User: The target is an anti-sigma factor antagonist from Eubacteriales, possibly one domain of it.

Target sequence: MECEYQIKGTTLRIFLPQELDHHVSARLREEADLMVETHFIRTIIFDFSGTDWMDSSGIGVILGRYKNMKLSGGHVYAVHLNERMKKIFAMSGMEHLMEEE

Starting minibinder sequence: MEEEEIDEELEEILEELDYFFPFLIELYEKYEEEGDDGKIEVLKPLFRILIALHDIVQDILAARRARRRRQ

A model of the two together, with the target as the first chain:
């Protein structure tokens, strides 16, 4: 339904909902940016363990956060992707963000 | 009045882009099943352009809403 956020040290972990659609993505964009602005975040981890689908807005939010973090010397990772999410990442050119935990 | 109508039209554009996305995914899955790497490589830049366009429209909306909050 909605994203869940955890901050541990300089890492922001974001638990994504079942579907990452344009409404969720709009909120995620605002909330993630606020957390990065108000905390010293060097790493964002997008956790897909509960996620079965995302559209172009979801991809855009992830890519946008990747670009912003990269400019400041930070990192973005995506973890716990199912096979469908891995395909979407490959099509989007985001395969280098995928990590195993 | 007119400003709000423009925002609604931009949101409609976002929705149309979101409806197009599943079509490209279906094509990707079809070509992958067929093992047609050549067609897959053609789809990737189209997919990335769709994402970039969606992101640009989102940025325009965000900027417009931020300006109204300052007024």
């Amino acid at each position: 339904m909605e994203c869940e956020y955890q901050i541990k040290g300089t890492t922001l972990r974001i638990f994504l909902p079942q579907e990452l659609d344009h409404h969720v993505s709009a909120r995620l964009r605002e909330e993630a940016d606020l957390m990065v602005e108000t905390h010293f975040i060097r790493t964002i981890i997008f956790d897909f363990s509960g996620t079965d689908w995302m559209d172009s807005s979801g991809i855009g939010v992830i890519l946008g956060r990747y670009k912003n973090m990269k400019l400041s010397g930070g990192h973005v990772y995506a973890v716990h992707l199912n096979e469908r999410m891995k395909k979407i990442f490959a099509m989007s050119g985001m395969e280098h963000l995928m990590e195993e935990e | 009045m007119e400003e709000e109508e423009i925002d609604e039209e931009l949101e409609e554009i976002l929705e149309e882009l979101d409806y197009f996305f599943p079509f490209l995914i279906e094509l990707y899955e079809k070509y992958e099943e067929e093992g047609d790497d050549g067609k897959i490589e053609v789809l990737k830049p189209l997919f990335r352009i769709l994402i970039a366009l969606h992101d640009i429209v989102q940025d325009i909306l965000a900027a417009r809403r931020a300006r109204r909050r300052r007024q």

What is the site like?

Model: It includes helical target residues such as S56, S57, I59, L63, K87, I88 and M91, and loop residues such as W53 and D55. Every structure and binding outcome here is computed, not measured. The starting binder has no reliably modelled position on the target.

User: In the first trial, do the binder replacements Y28I and F47N weaken or strengthen its grip?

Model: They weaken the predicted grip. An aromatic ring disappears from each of the binder's two helices, but neither version docks reliably, so contacts cannot explain the drop.

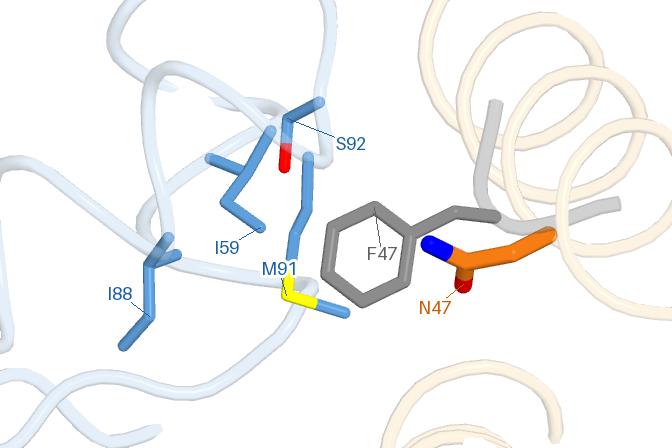
Binder F47N near target I59, I88, M91 and S92, with the old side chain gray, the new one orange and target residues blue. Dashes in these pictures mark polar contacts in a single prediction; the discussion ignores those that don't recur across predictions.

User: Assume D55N goes into the binder's second helix. Is binding predicted to drop?

Model: No, it is predicted to stay about level. Swapping the acid for a similarly sized amide leaves the placement uncertain.

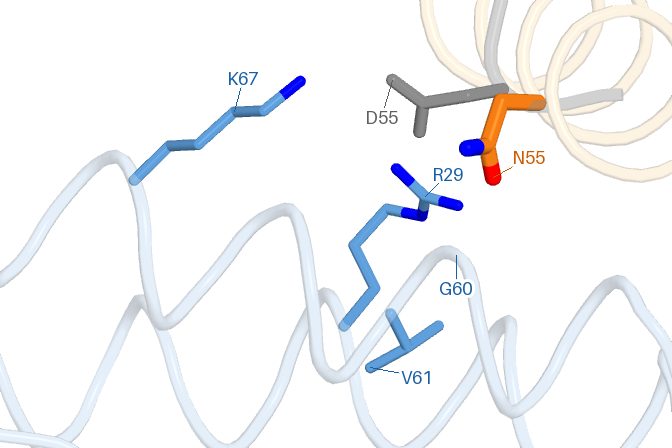
Binder D55N near target R29, G60, V61 and K67.

User: Do L17H and D55W improve recognition of the target?

Model: No, predicted recognition hardly changes. With a polar ring in the first helix and a bulky one in the second, the binder still finds no dependable position.

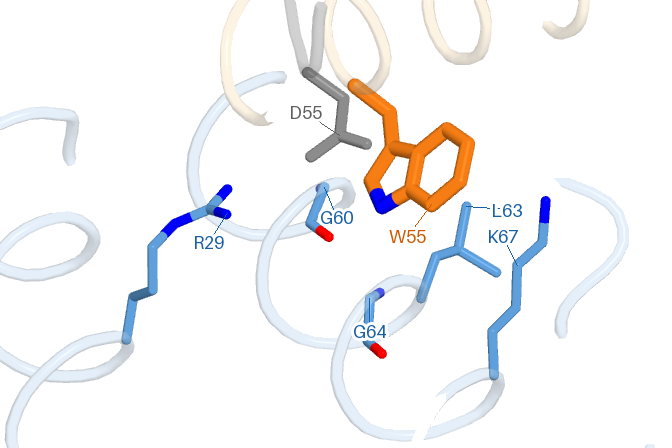
Binder D55W near target R29, G60, L63, G64 and K67.

User: Do Y28W and D59P loosen or tighten the grip?

Model: Neither, the computed grip is essentially unchanged. Proline tends to disrupt helices, but this binder is not docking reliably anyway, so its cost may be hidden.

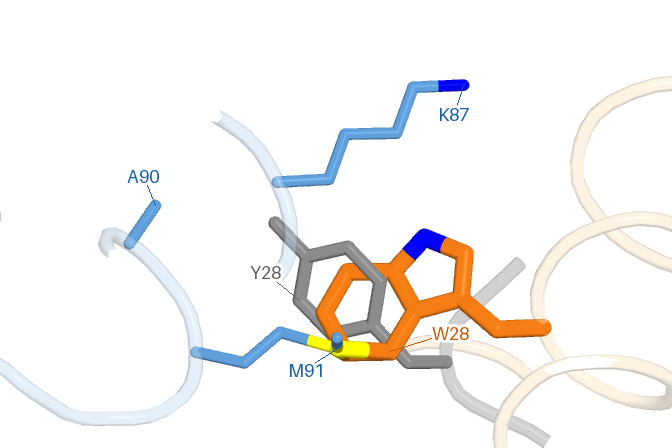
Binder Y28W near target K87, A90 and M91.

User: Suppose F21Y, F47W and Q58D go in together. Does predicted binding fall?

Model: No, it is predicted to hold roughly steady. Binder positions 21 and 47 stay aromatic and 58 gains a charge, but no trustworthy interface emerges.

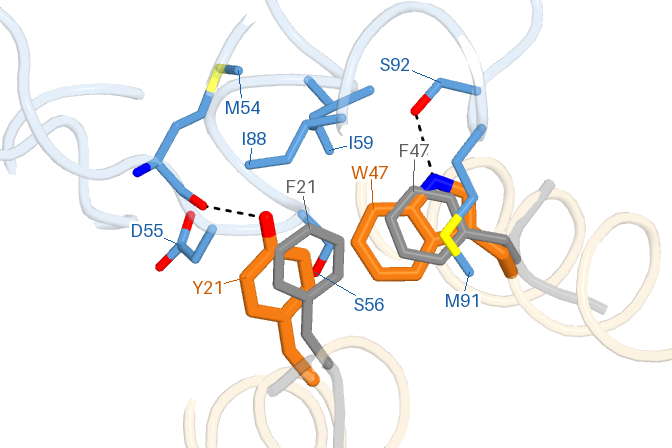
Binder F21Y and F47W near target M54, D55, S56, I59, I88, M91 and S92.

User: Is the target recognized better with L24I, F47I and I51N?

Model: No, predicted recognition worsens. There are no dependable contacts to compare. Both trials that remove the ring at binder position 47 fare worse, hinting that it matters, though neither isolates it.

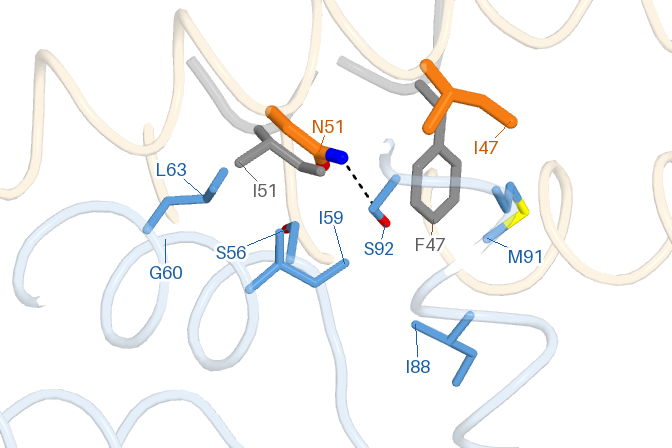
Binder I51N and F47I near target S56, I59, G60, L63, I88, M91 and S92.

User: Do D18N and I51V weaken or strengthen the hold?

Model: Neither, the modelled hold is about the same. The binder loses a charge and a methyl group and remains unsettled, which says little about either position in a formed interface.

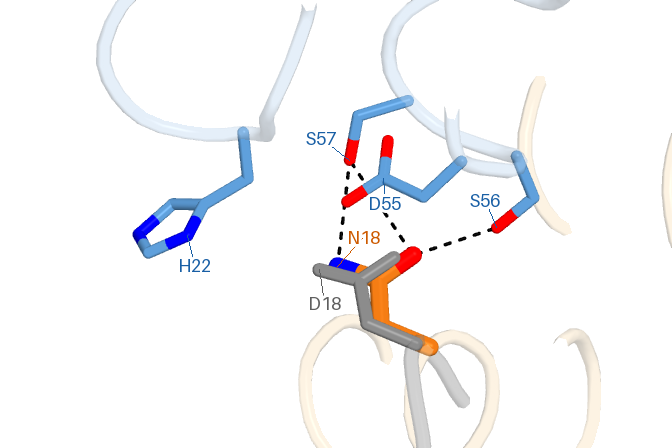
Binder D18N near target H22, D55, S56 and S57.

User: Assume D55Q is introduced. Is binding predicted to drop?

Model: No, it is predicted to rise, making this the best design so far. The binder now docks convincingly, with its Q55 against target G60. Glycine leaves room for a neighbouring side chain. Since asparagine did not help, removing the charge seems insufficient; glutamine's longer, flexible reach may suit this space.

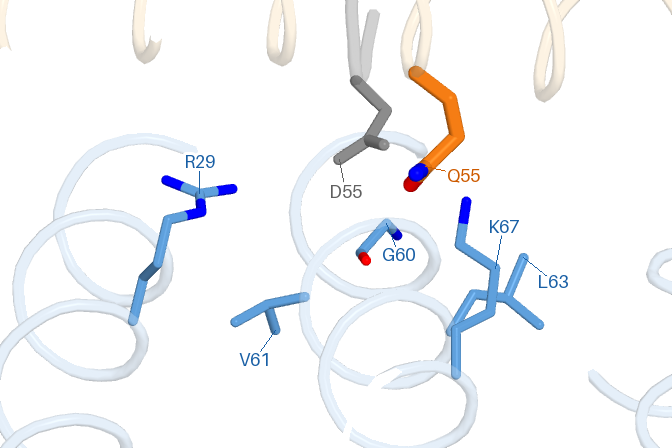
Binder D55Q near target R29, G60, V61, L63 and K67.

User: With Q55 kept, do V42I and A62H improve recognition?

Model: No, recognition is predicted to worsen. Binder position 42 makes no lasting contact either way. Unlike the alanine, binder H62 rests on target R29 and hydrogen-bonds to it. That arginine also gains a salt bridge to binder D59, while losing touch with binder Q58. The added contacts do not explain the decline.

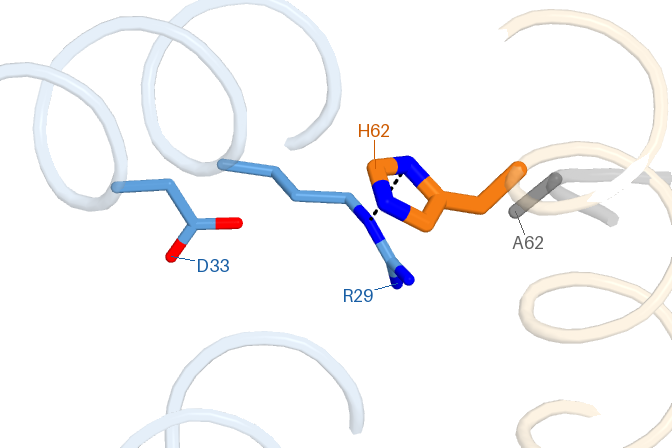
Binder A62H near target R29 and D33.

User: Do I25L and A52E weaken or strengthen the grip?

Model: They weaken it in the prediction. Binder L25 meets target W53 and I88 as the isoleucine did, and position 52 stays off the interface. However, binder D18 loses its hydrogen bond to the backbone of target S57, binder L43 leaves target M91, and binder Q58 leaves target R29. The binder may be seated differently.

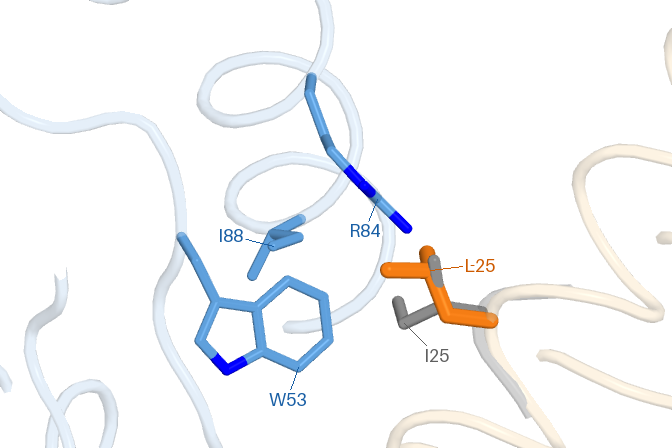
Binder I25L near target W53, R84 and I88.

User: Suppose Y28M and E32N are made. Does predicted binding fall?

Model: No, it rises, and this becomes the best design so far. Binder M28 keeps the tyrosine's contacts with target K87 and M91 and adds I88, plausibly because a flexible nonpolar chain fits there more easily. Binder N32 merely touches target K87, where the glutamate formed a salt bridge.

Elsewhere, binder D18 and Q55 gain hydrogen bonds to target H22 and K67 respectively, and binder I51 meets target S92. Binder F21 and I25 leave target W53, and binder F47 leaves target I59. Neither replacement can be credited alone.

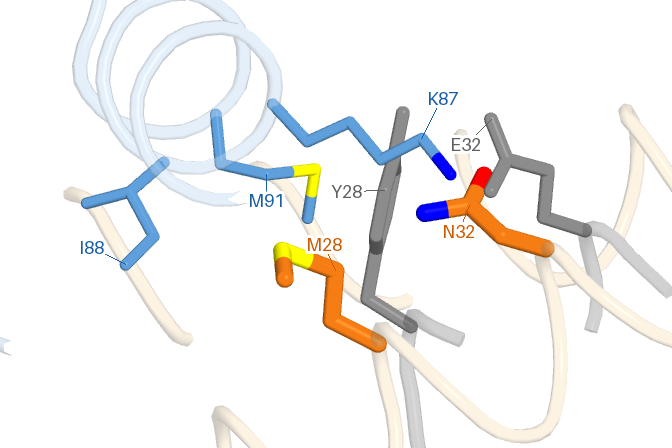
Binder Y28M and E32N near target K87, I88 and M91.

User: Building on that, does P22F improve recognition?

Model: No, predicted recognition is far worse. Binder P22 only grazes target W53, whereas phenylalanine presses on target W53 and D55. Binder R48 gains contact with target S92 and binder H54 a hydrogen bond to target S56, but binder D18 loses its hydrogen bonds to target H22 and S57. The large ring probably pushes D18 out of place.

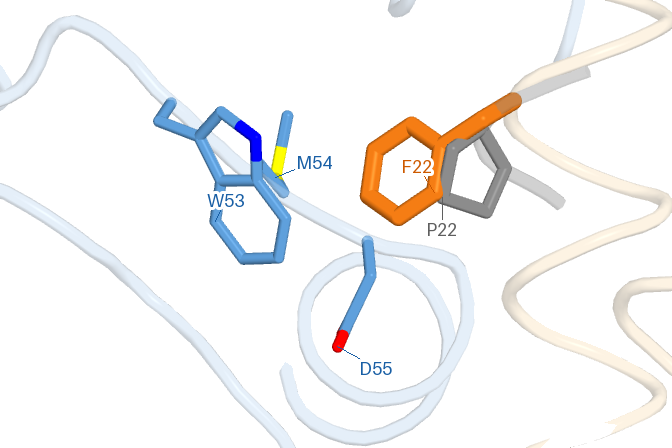
Binder P22F near target W53, M54 and D55.

User: Does D18N alone loosen or tighten the grip?

Model: It loosens the computed grip. Asparagine removes the like-charge pairing with target D55 and keeps hydrogen bonds to target S56 and S57. Yet it loses the bond to target H22 and its snug fit against S57, while binder Q55 loses its bond to target K67. Once the binder is docked, aspartate's strength as a hydrogen-bond acceptor seems to outweigh the repulsion.

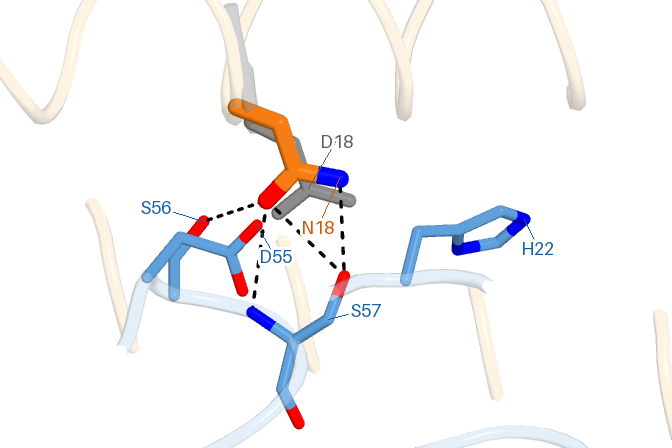
Binder D18N near target H22, D55, S56 and S57.

User: Assume I40A, R48Q and L50V are introduced. Is binding predicted to drop?

Model: No, it is predicted to rise, and all three carry into the best design so far. Binder positions 40 and 50 still just brush target M91 and S56 respectively. Binder R48 hydrogen-bonded to the backbone of target A90 and M91, while Q48 only skims target M91, S92 and G93.

Meanwhile, binder L17 and D18 gain backbone hydrogen bonds to target S56, and binder F21 reaches target I88. Binder M28, N32 and L43 lose contact with target I88, K87 and M91 respectively. Smaller side chains may let the first helix settle better, though their separate effects are unknown.

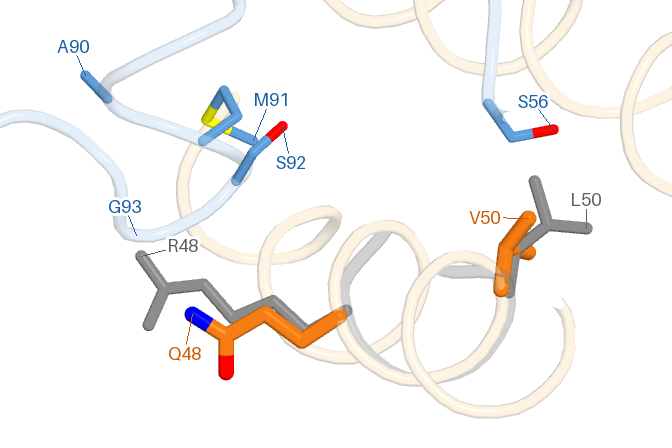
Binder R48Q and L50V near target S56, A90, M91, S92 and G93.

User: Do D18N and I25L together give better recognition?

Model: No, predicted recognition falls sharply. Binder D18 was bonded to target S56 and S57, and binder I25 lay against target I88; now the binder has no reliable placement. Disturbing both spots on the first helix may be too much.

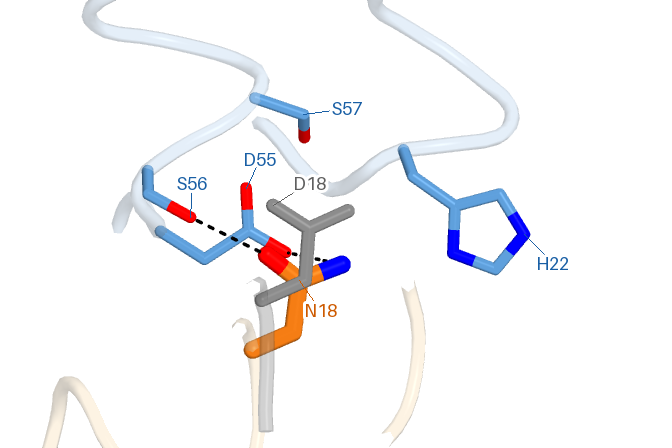
Binder D18N near target H22, D55, S56 and S57.

User: In the best design so far, does P22F weaken or strengthen the hold?

Model: It greatly weakens the modelled hold. The proline rests on target W53, and phenylalanine again extends to target D55. Binder L17 and D18 lose their backbone bonds to target S56, and D18 no longer nestles against target S57. Bulk here again appears to disrupt the nearby polar contacts.

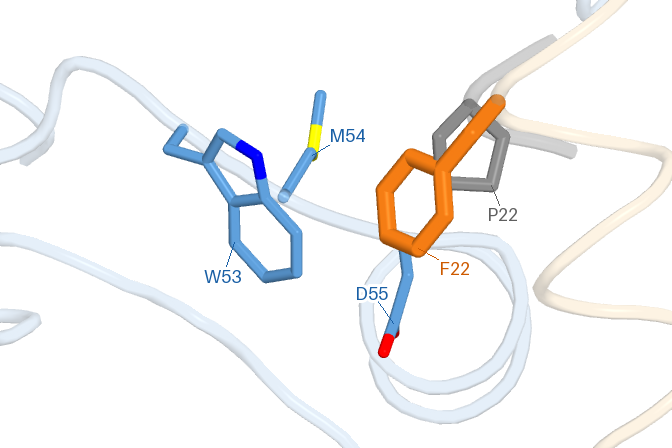
Binder P22F near target W53, M54 and D55.

User: Suppose I25L comes with A62H. Does predicted binding fall?

Model: Yes, it is predicted to fall steeply. Binder position 62 stays clear of the target. Binder L25 keeps target I88 and adds W53, but binder F21 leaves I88, and binder L17 and D18 lose their backbone bonds to target S56. Leucine branches farther from the backbone than isoleucine, which may shift the helix.

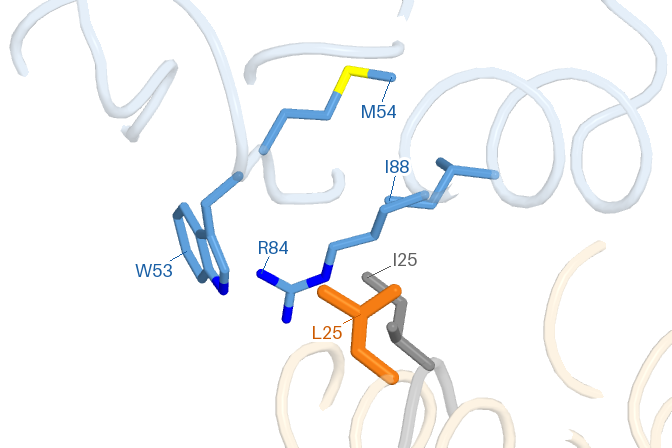
Binder I25L near target W53, M54, R84 and I88.

User: Do A52E and A62H improve recognition?

Model: No, predicted recognition is about the same. Neither binder position holds a steady target contact before or after. Each replacement earlier accompanied I25L in a decline, so their tolerance here points to the leucine as the likely cause.

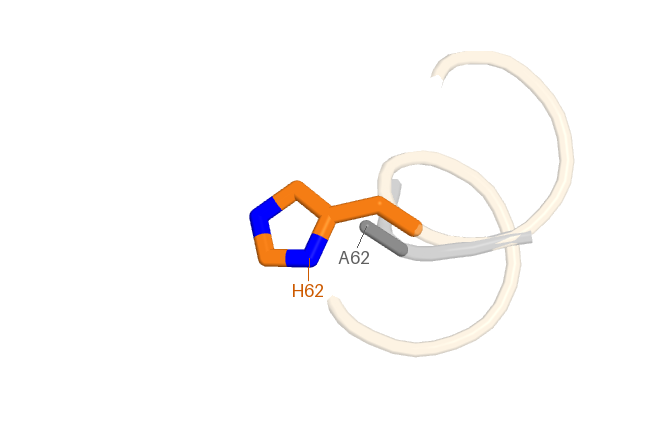
Binder A62H, with no target residue close enough to be drawn.

User: Do I25L, M28N and I51V weaken or strengthen the grip?

Model: They weaken the predicted grip severely. Binder I25 touched target I88, binder M28 touched target K87 and M91, and binder I51 touched target I59 and S92. With these side chains reshaped, made polar and shortened respectively, reliable docking disappears. Poorer nonpolar packing is a plausible cause, but the blame cannot be divided.

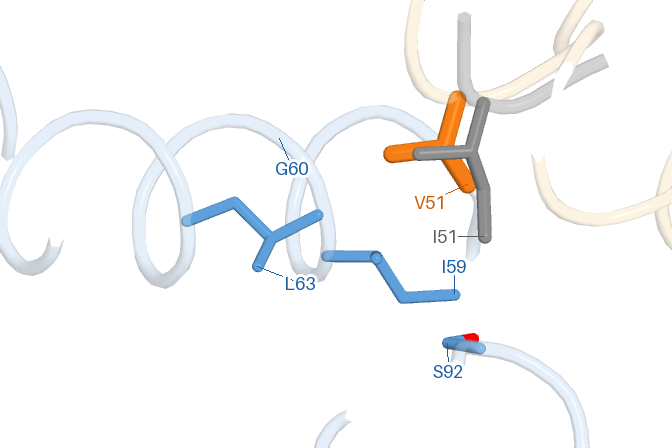
Binder I51V near target I59, G60, L63 and S92.

User: Which design is best overall?

Model: The one carrying Y28M, E32N, I40A, R48Q, L50V and D55Q. It has a confidently modelled interface and is predicted to bind far better than the start.

Final sequence: MEEEEIDEELEEILEELDYFFPFLIELMEKYNEEGDDGKAEVLKPLFQIVIALHQIVQDILAARRARRRRQ

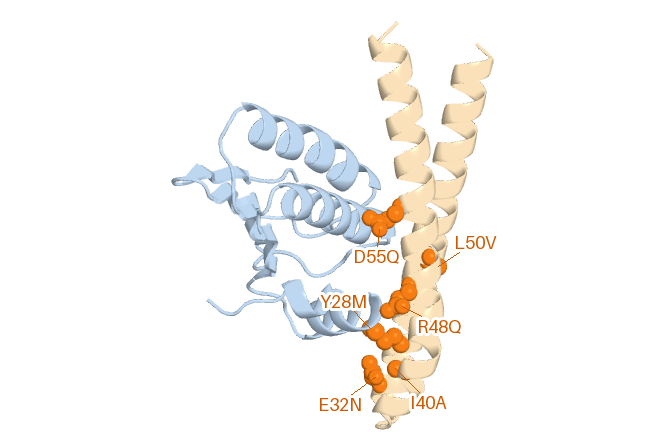
The whole final complex, with the target pale blue, the binder pale orange and side chains that differ from the start as orange spheres.

User: What does this target want from a binder?

Model: The predictions favor a polar anchor beside a nonpolar patch. The anchor is binder D18, hydrogen-bonded to target S56 and S57, supported by the backbone of binder L17 at S56 and by binder H54 at S57.

Over the patch, they favor aromatic binder F21 against target I59 and I88, isoleucine at binder position 25 against target I88, and flexible M28 and aromatic F47 against target M91. Binder I51 covers target I59 and S92. Around these, compact binder P22 meets target W53, binder Q55 lies against target L63, binder K44 touches target M91, and binder E29 forms a salt bridge with target R84. Several of these residues are never varied alone, so their roles rest mainly on modelled contacts.

The predictions disfavor asparagine at binder position 18 once the binder is docked, a bulky ring at 22 and, less directly, leucine at 25 or losing the ring at 47. Above all, they disfavor extra contact gained at the cost of the hydrogen bonds to target S56 and S57.